# Side-chain substitutions in a minibinder against the thioesterase PaaI

The binder covers a surface of the bacterial hydroxyphenylacetyl-CoA thioesterase PaaI made up of an exposed β-strand edge, the start of a neighboring helix and the loops beside them. The binder has 67 residues. Its third strand pairs with the target's strand edge, and its helix lies across the target's helix and an adjoining loop. All structures and binding outcomes described here are computed predictions, with no affinity measurements behind them.

Target sequence: MFDADLASRGLGIELVEVADGAAVARMRVTDVMLNGHAIAHGGFVFLLADTAFALACNSWGPATVAAGGDITFVRPVRAGELLTARATERTRYGRSGIYDVTVTRDDGEVVAEFRGRSRTLARADRPTAGGDATTAEATGR

Starting binder sequence: GEIFVVEEMEKRPDSLTITVRIYTRDDEGNDDLQEFRITVPDMPEAVARKEAQSAAAAIVANFLANQ

Folding the sequences together gives this model.
């Protein structure tokens, strides 16, 4: 659940929307995120992209985690910029999914591209527990 | 469960890549691998290294936080 992720909340990552295998999240780059060259540490950009990916793949309800991914940092990011991560599902197959996340800065230029591979968990909840529908609705829109 | 993290860096003429592999073994003996690849093109090596290493650290930290 996005609200329970302390790292995302501490960084000021804002959920803009989540639905049907897609998500948009935003993050303003602050001075504490900068490295010694006055550009944002790649870790913060990754966390924004991963948050959008996680929201998109979990939007269907069943608990879904990352199996892996590829991120490319194509442009630097400076303090004060508002980054927007847009995740979209490419495909789902079995318990797997592929999602693309594009991170843009204020001027619309791409700063990172991330392809996430997801895996839907076999389930921590037993089939006879009877609570699964309620849990799924708490995370989805 | 056991967790092993392996990081591998590759420098190419026009990019720097770090591959992070996270191996886990659950209590039933099942193995799993999560693999992330980080690429930083067209930057001075010192900058590219810091970008990539920061992302690798975030990948590992995020994985551990969600266990």
């Amino acid at each position: 659940m996005f609200d329970a992720d302390l790292a995302s909340r501490g960084l000021g990552i804002e959920l803009v929307e989540v639905a049907d295998g897609a998500a948009v999240a935003r993050m303003r780059v602050t001075d504490v995120m900068l490295n010694g060259h006055a550009i944002a540490h790649g870790g913060f950009v990754f966390l924004l992209a991963d948050t959008a990916f996680a929201l998109a793949c979990n939007s269907w309800g069943p608990a879904t985690v990352a199996a892996g991914g590829d991120i490319t940092f194509v442009r630097p990011v400076r303090a004060g910029e508002l980054l927007t991560a847009r995740a979209t599902e490419r495909t789902r197959y079995g318990r797997s999914g592929i999602y693309d996340v594009t991170v843009t800065r204020d001027d619309g230029e791409v700063v990172a591209e991330f392809r996430g591979r997801s895996r839907t968990l076999a389930r921590a909840d037993r089939p006879t527990a009877g609570g699964d529908a309620t849990t799924a609705e708490a995370t989805g829109r | 469960g056991e967790i092993f993290v392996v990081e591998e860096m590759e420098k190419r003429p026009d990019s720097l890549t770090i591959t992070v592999r996270i191996y886990t073994r659950d209590d039933e003996g099942n193995d799993d691998l999560q693999e992330f690849r980080i690429t930083v093109p067209d930057m001075p090596e010192a900058v590219a290294r810091k970008e990539a290493q920061s992302a690798a650290a975030a990948i590992v930290a995020n994985f551990l936080a969600n266990q």

Substitutions always refer to the binder, and each variant is built on the best design so far and compared with it.

## 1. I38L

Judged against the starting design, I38L confers diminished predicted binding. Both side chains reach from strand 3 to target I71 and F73, but nearby contacts shift: binder E51 gains hydrogen bonds to target H41, while binder V47 and S54 lose touch with target H37 and H41, respectively. The β-branched isoleucine may seat the binder better, and it stays.

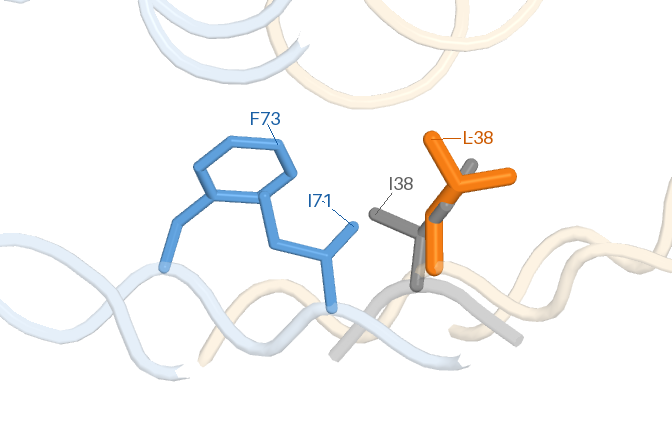
I38L beside target I71 and F73, with the old side chain in gray, the new one in orange and target residues in blue. Dashes in these pictures mark polar contacts in a single prediction; only those that persist from model to model count as bonds in the text.

## 2. F36I

Predicted binding under F36I is severely impaired. The phenylalanine on strand 3 lies against target F46, G68 and G69, whereas the isoleucine variant cannot be placed reliably on the target. Glycines leave the backbone exposed, and a flat ring probably covers it as a short, branched side chain cannot.

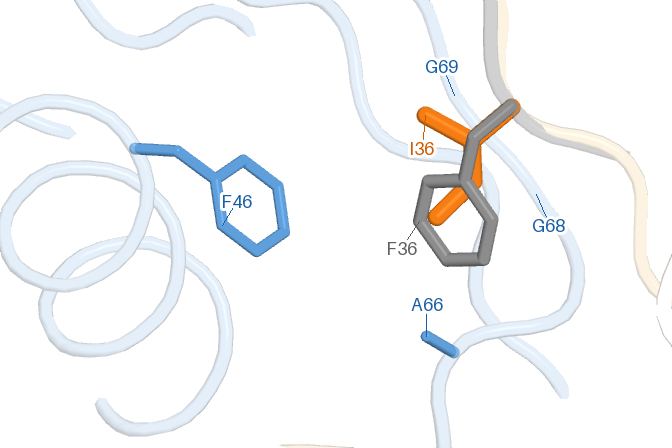
F36I with target F46, A66, G68 and G69.

## 3. A58R

With A58R, the modelled hold on the target loosens sharply. The alanine on the binder's helix fits against target G43 and L47. Arginine keeps the contact with target G43 but exchanges L47 for F44, which suggests that the two helices approach too closely to accommodate a long side chain.

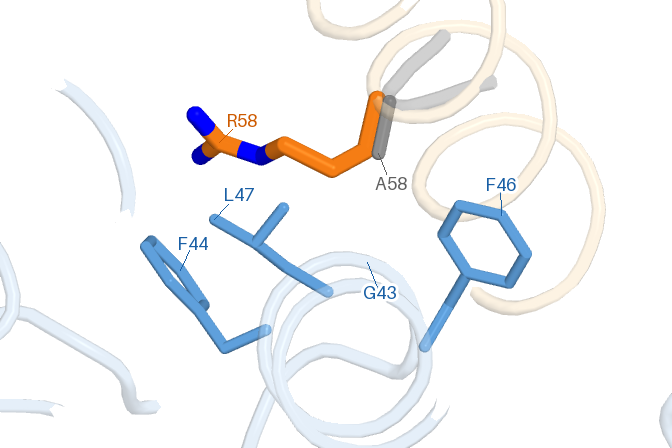
A58R with target G43, F44, F46 and L47.

## 4. E35R/R37K/A55G

E35R/R37K/A55G is predicted to disfavor complex formation. Strand pairing survives, but binder R35 brings a positive charge near target R117, and binder K37 lacks the arginine's salt bridge to target D70. In the binder's helix, G55 gives up the alanine's contact with target F73 and only grazes target G42 and G43. Any of these changes could contribute.

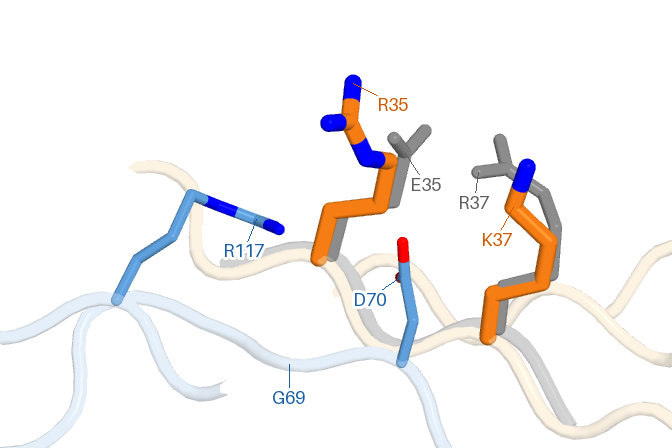
E35R and R37K with target G69, D70 and R117.

## 5. Q34D

The Q34D variant is expected to bind less tightly than the starting design. This strand 3 position still touches target A67, but neighboring binder E35 loses its backbone hydrogen bond to that residue, while binder M43 gains contact with target P76. Aspartate's low preference for β-strands may be responsible.

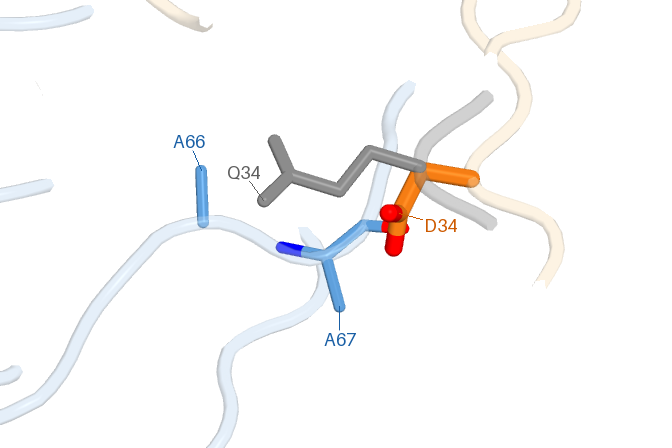
Q34D with target A66 and A67.

## 6. K50D

For K50D, the computed consequence is a large gain in binding. The lysine on the binder's helix hardly reaches target H37, whereas aspartate rests against that loop histidine and forms a hydrogen bond with it. A carboxylate is a good acceptor for an imidazole NH, which plausibly explains the gain. Binder M43 also meets target R75, although binder E35 loses its backbone bond to target A67. K50D is carried forward.

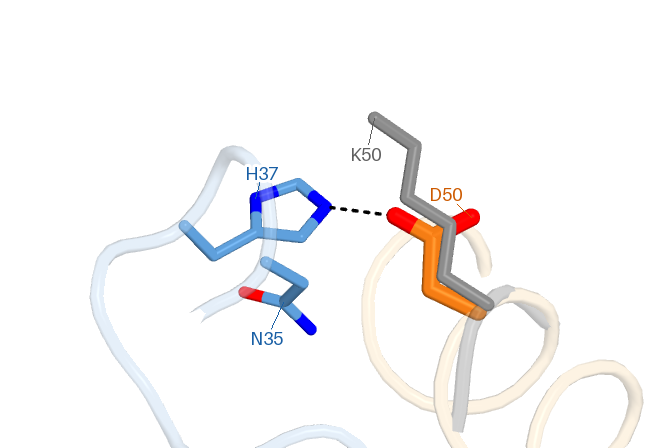
K50D with target N35 and H37.

## 7. F36W

Relative to the K50D design, F36W confers improved predicted binding. Tryptophan retains the contacts with target F46, G68 and G69 and extends to target F114. The larger ring appears to fill more of the hollow above the glycines. The best design so far now carries F36W/K50D.

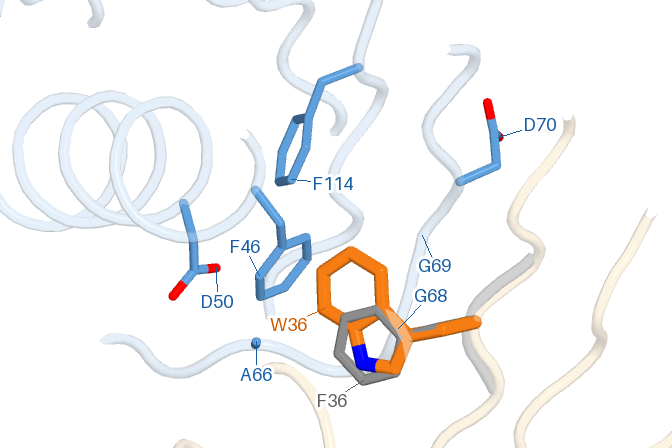
F36W with target F46, G68, G69, F114 and nearby residues.

## 8. Q34V

Predicted binding under Q34V is essentially preserved. Valine still touches target A67 but cannot make the glutamine's hydrogen bond to the backbone of target A66. Binder D32 and E35 lose their links to target R119 and R117, respectively, while binder E51 gains a hydrogen bond to target N35. Valine's preference for strands may help offset the losses, but Q34V is not adopted.

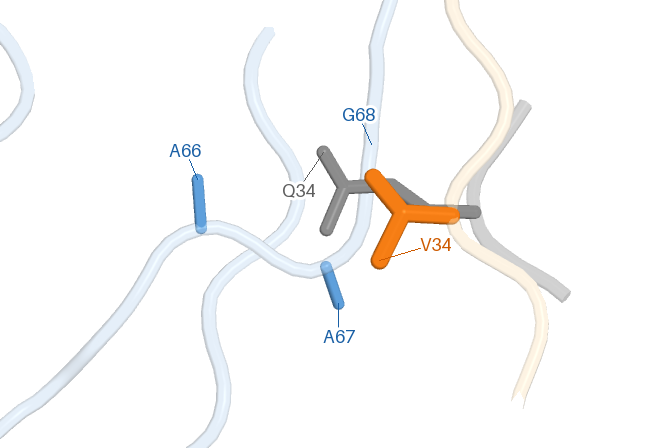
Q34V with target A66, A67 and G68.

## 9. M9R/Q34V/E51I

With M9R/Q34V/E51I, the modelled hold on the target is about the same. Binder position 9, on strand 1, makes no lasting target contact with either side chain, and V34 again lacks the bond to target A66. On the binder's helix, I51 trades the glutamate's contact with target I39 and hydrogen bond to the target G42 backbone for a nonpolar contact with target F73. The exchange may be roughly even, and none of these substitutions is kept.

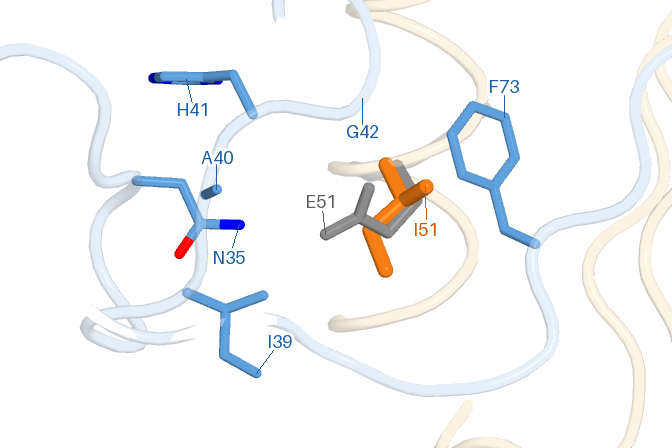
E51I with target N35, I39, A40, H41, G42 and F73.

## 10. E51D/S54D/A58K

E51D/S54D/A58K is predicted to disfavor complex formation strongly. All three lie on the binder's helix. The aspartates keep hydrogen bonds to the backbone of target G42 and G43, and the lysine adds a contact with target F44, but binder D50 separates from target H37. Crowding by the lysine would agree with the A58R result, although its effect is not isolated here.

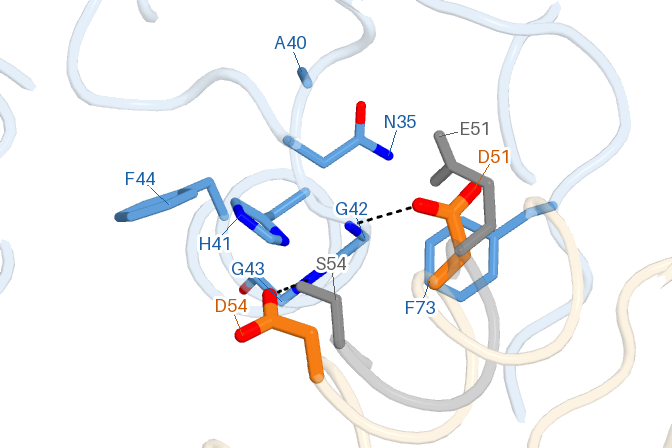
E51D and S54D with target N35, H41, G42, G43 and nearby residues.

## 11. D32A/I38M/V47L

The D32A/I38M/V47L variant is expected to bind far less tightly than the best design so far. On strand 3, A32 removes the salt bridge to target R119, and M38 still meets target I71 and F73. On the binder's helix, L47 reaches target I39 as well as H37, while binder D50 loses both its hydrogen bond and its contact with target H37. That loss may matter more than the salt bridge, which also disappears under Q34V at no evident cost.

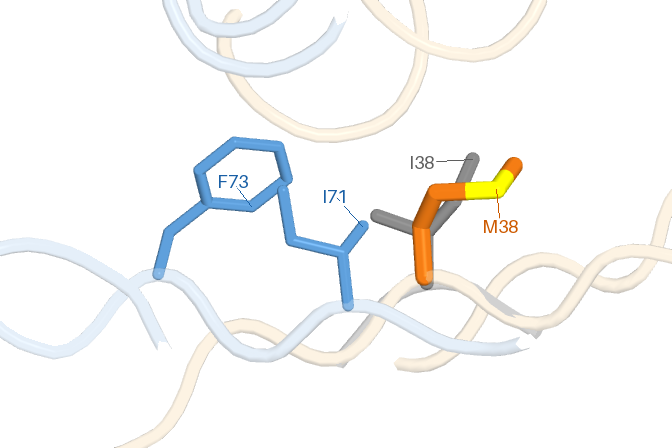
I38M, from the triple substitution, with target I71 and F73.

## 12. A58S

For A58S, the computed result is no appreciable difference in binding. Serine maintains the contacts with target G43 and L47 and adds a hydrogen bond to the backbone of that glycine. It seems small enough to fit between the helices, though the new bond may only repay the cost of burying a hydroxyl. Alanine stays.

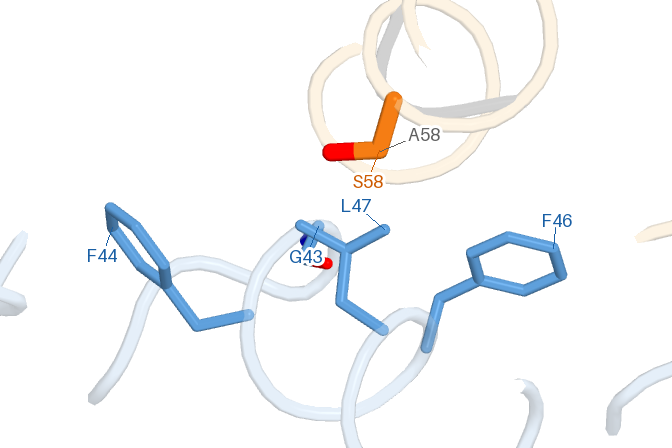
A58S with target G43, F44, F46 and L47.

## 13. R37F/D50Q/S54Y

Compared with the best design so far, R37F/D50Q/S54Y confers greatly diminished predicted binding. Binder F37 preserves the strand pairing and leans on target D70, but binder Q50 loses the hydrogen bond to target H37 and scarcely meets it. Binder Y54 abandons the serine's site at target H41, G42 and G43 for target H37 and A40. The two helix substitutions are the likelier causes, though neither is tested alone.

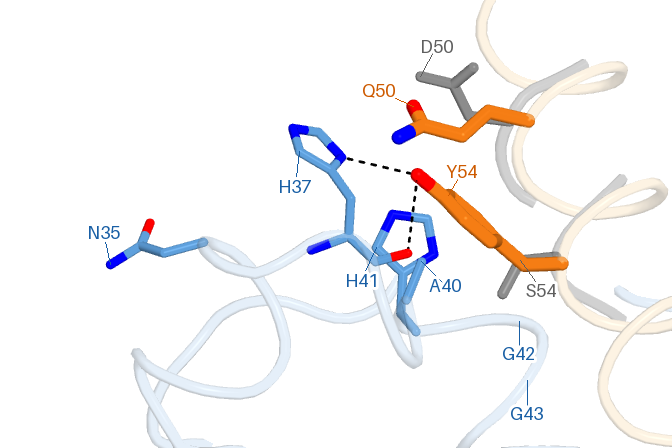
S54Y and D50Q with target N35, H37, A40, H41, G42 and G43.

## 14. I38M

Predicted binding under I38M alone is impaired. Methionine still touches target I71 and F73, but binder D50 no longer rests against target H37, nor binder E51 against target I39. As with leucine, a different shape here seems to disturb the seating of the binder's helix. The loss is smaller than in variant 11, suggesting that D32A, V47L or both add to the damage there.

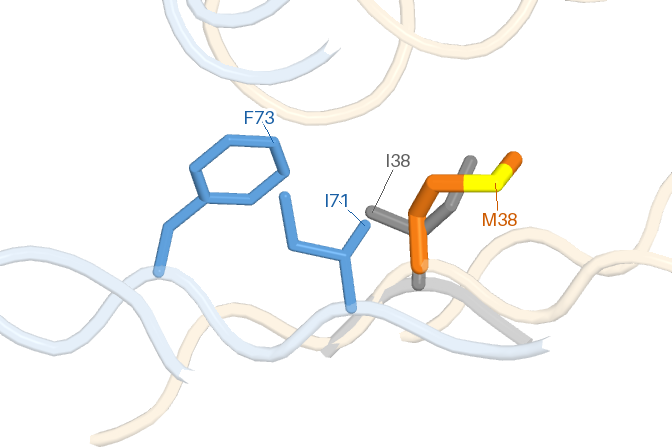
I38M with target I71 and F73.

## 15. R37M/M43I/A58L

With R37M/M43I/A58L, the modelled hold on the target loosens greatly. Binder M37 keeps its backbone pairing, but loop residue I43 loses the methionine's contact with target R75. Binder L58 touches target G43 but no longer target L47, and the binder's helix also loses packing against target H37 and I39. Bulk at position 58 is again a plausible cause, but it cannot be separated from the other changes.

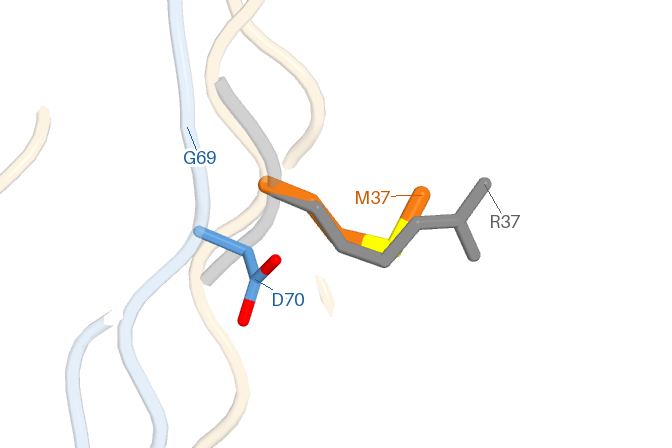
R37M with target G69 and D70.

## 16. R37W

R37W is predicted to leave complex formation largely unaffected. The backbone hydrogen bonds to target G69 and I71 persist, and the indole settles against target D70. Elsewhere, binder Q34 gains contact with target G68, and binder D32 loses its salt bridge. In this design, position 37 appears to contribute mainly through its backbone. Arginine is retained.

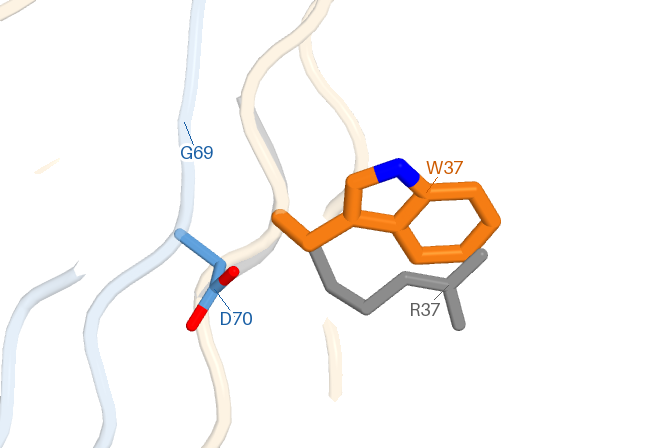
R37W with target G69 and D70.

## 17. P41V/S54E/N62T

The P41V/S54E/N62T variant is expected to bind more tightly than the best design so far. Proline at the end of strand 3 touches target T72 but has no backbone NH to donate. Valine extends the pairing with a backbone hydrogen bond to target F73 and contacts target V74.

On the binder's helix, E54 stays against target H41 and G42, and it exchanges the serine's bond to target G43 for hydrogen bonds to target N35 and the G42 backbone. Binder E51 also gains a bond to target N35. Binder T62 loses the asparagine's hydrogen bond to target D50 and only brushes the target's helix. The longer pairing and new polar contacts may outweigh that loss, but no single substitution can be credited. All three are carried forward.

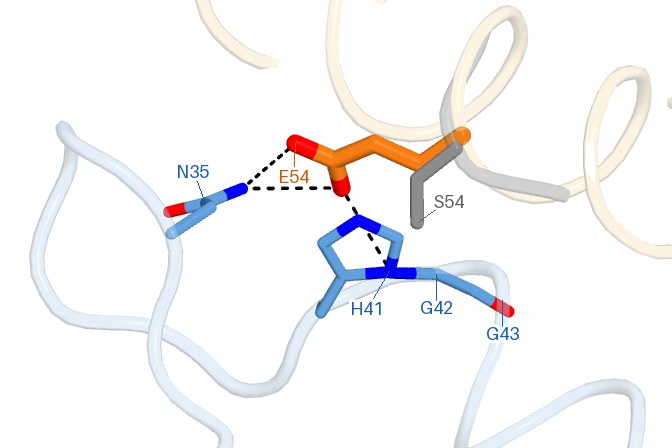
S54E with target N35, H41, G42 and G43.

## The final design

The best design overall is variant 17, which carries F36W/P41V/K50D/S54E/N62T. It is predicted to bind far better than the starting design, and its interface is modelled with confidence.

Final binder sequence: GEIFVVEEMEKRPDSLTITVRIYTRDDEGNDDLQEWRITVVDMPEAVARDEAQEAAAAIVATFLANQ

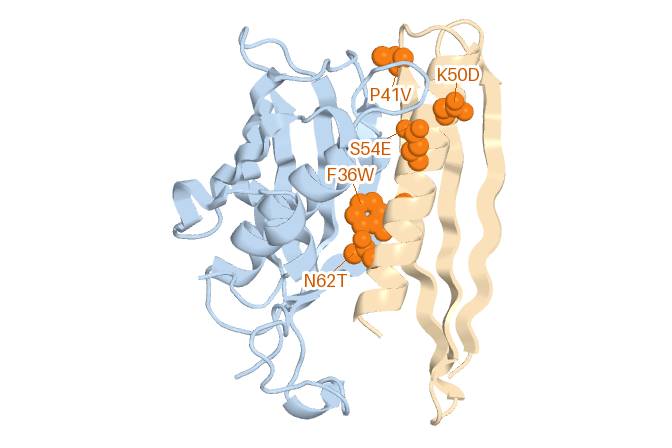
The whole final complex, with the target in pale blue, the binder in pale orange and side chains that differ from the start as orange spheres.

## What PaaI wants from a binder

The predictions favor a binder strand that pairs with target G69, I71 and F73 through the backbone of positions 35, 37, 39 and 41. On that strand, they prefer a large aromatic residue at 36, with tryptophan best among those tried, and isoleucine at 38 against target I71 and F73. Position 34 accepts glutamine or valine, and position 37 accepts arginine or tryptophan.

On the binder's helix, the predictions favor aspartate at 50 to bond with target H37, and a small residue at 58, alanine or serine, against target G43. Glutamate at 54, which reaches target N35, is favored as part of a set with binder V41 and T62.

The substitutions to avoid, by these predictions, are isoleucine in place of the ring at 36, leucine or methionine at 38, and aspartate at 34. Every variant that puts a bulky residue at 58 or breaks the hydrogen bond from binder D50 to target H37 is predicted to bind far more weakly.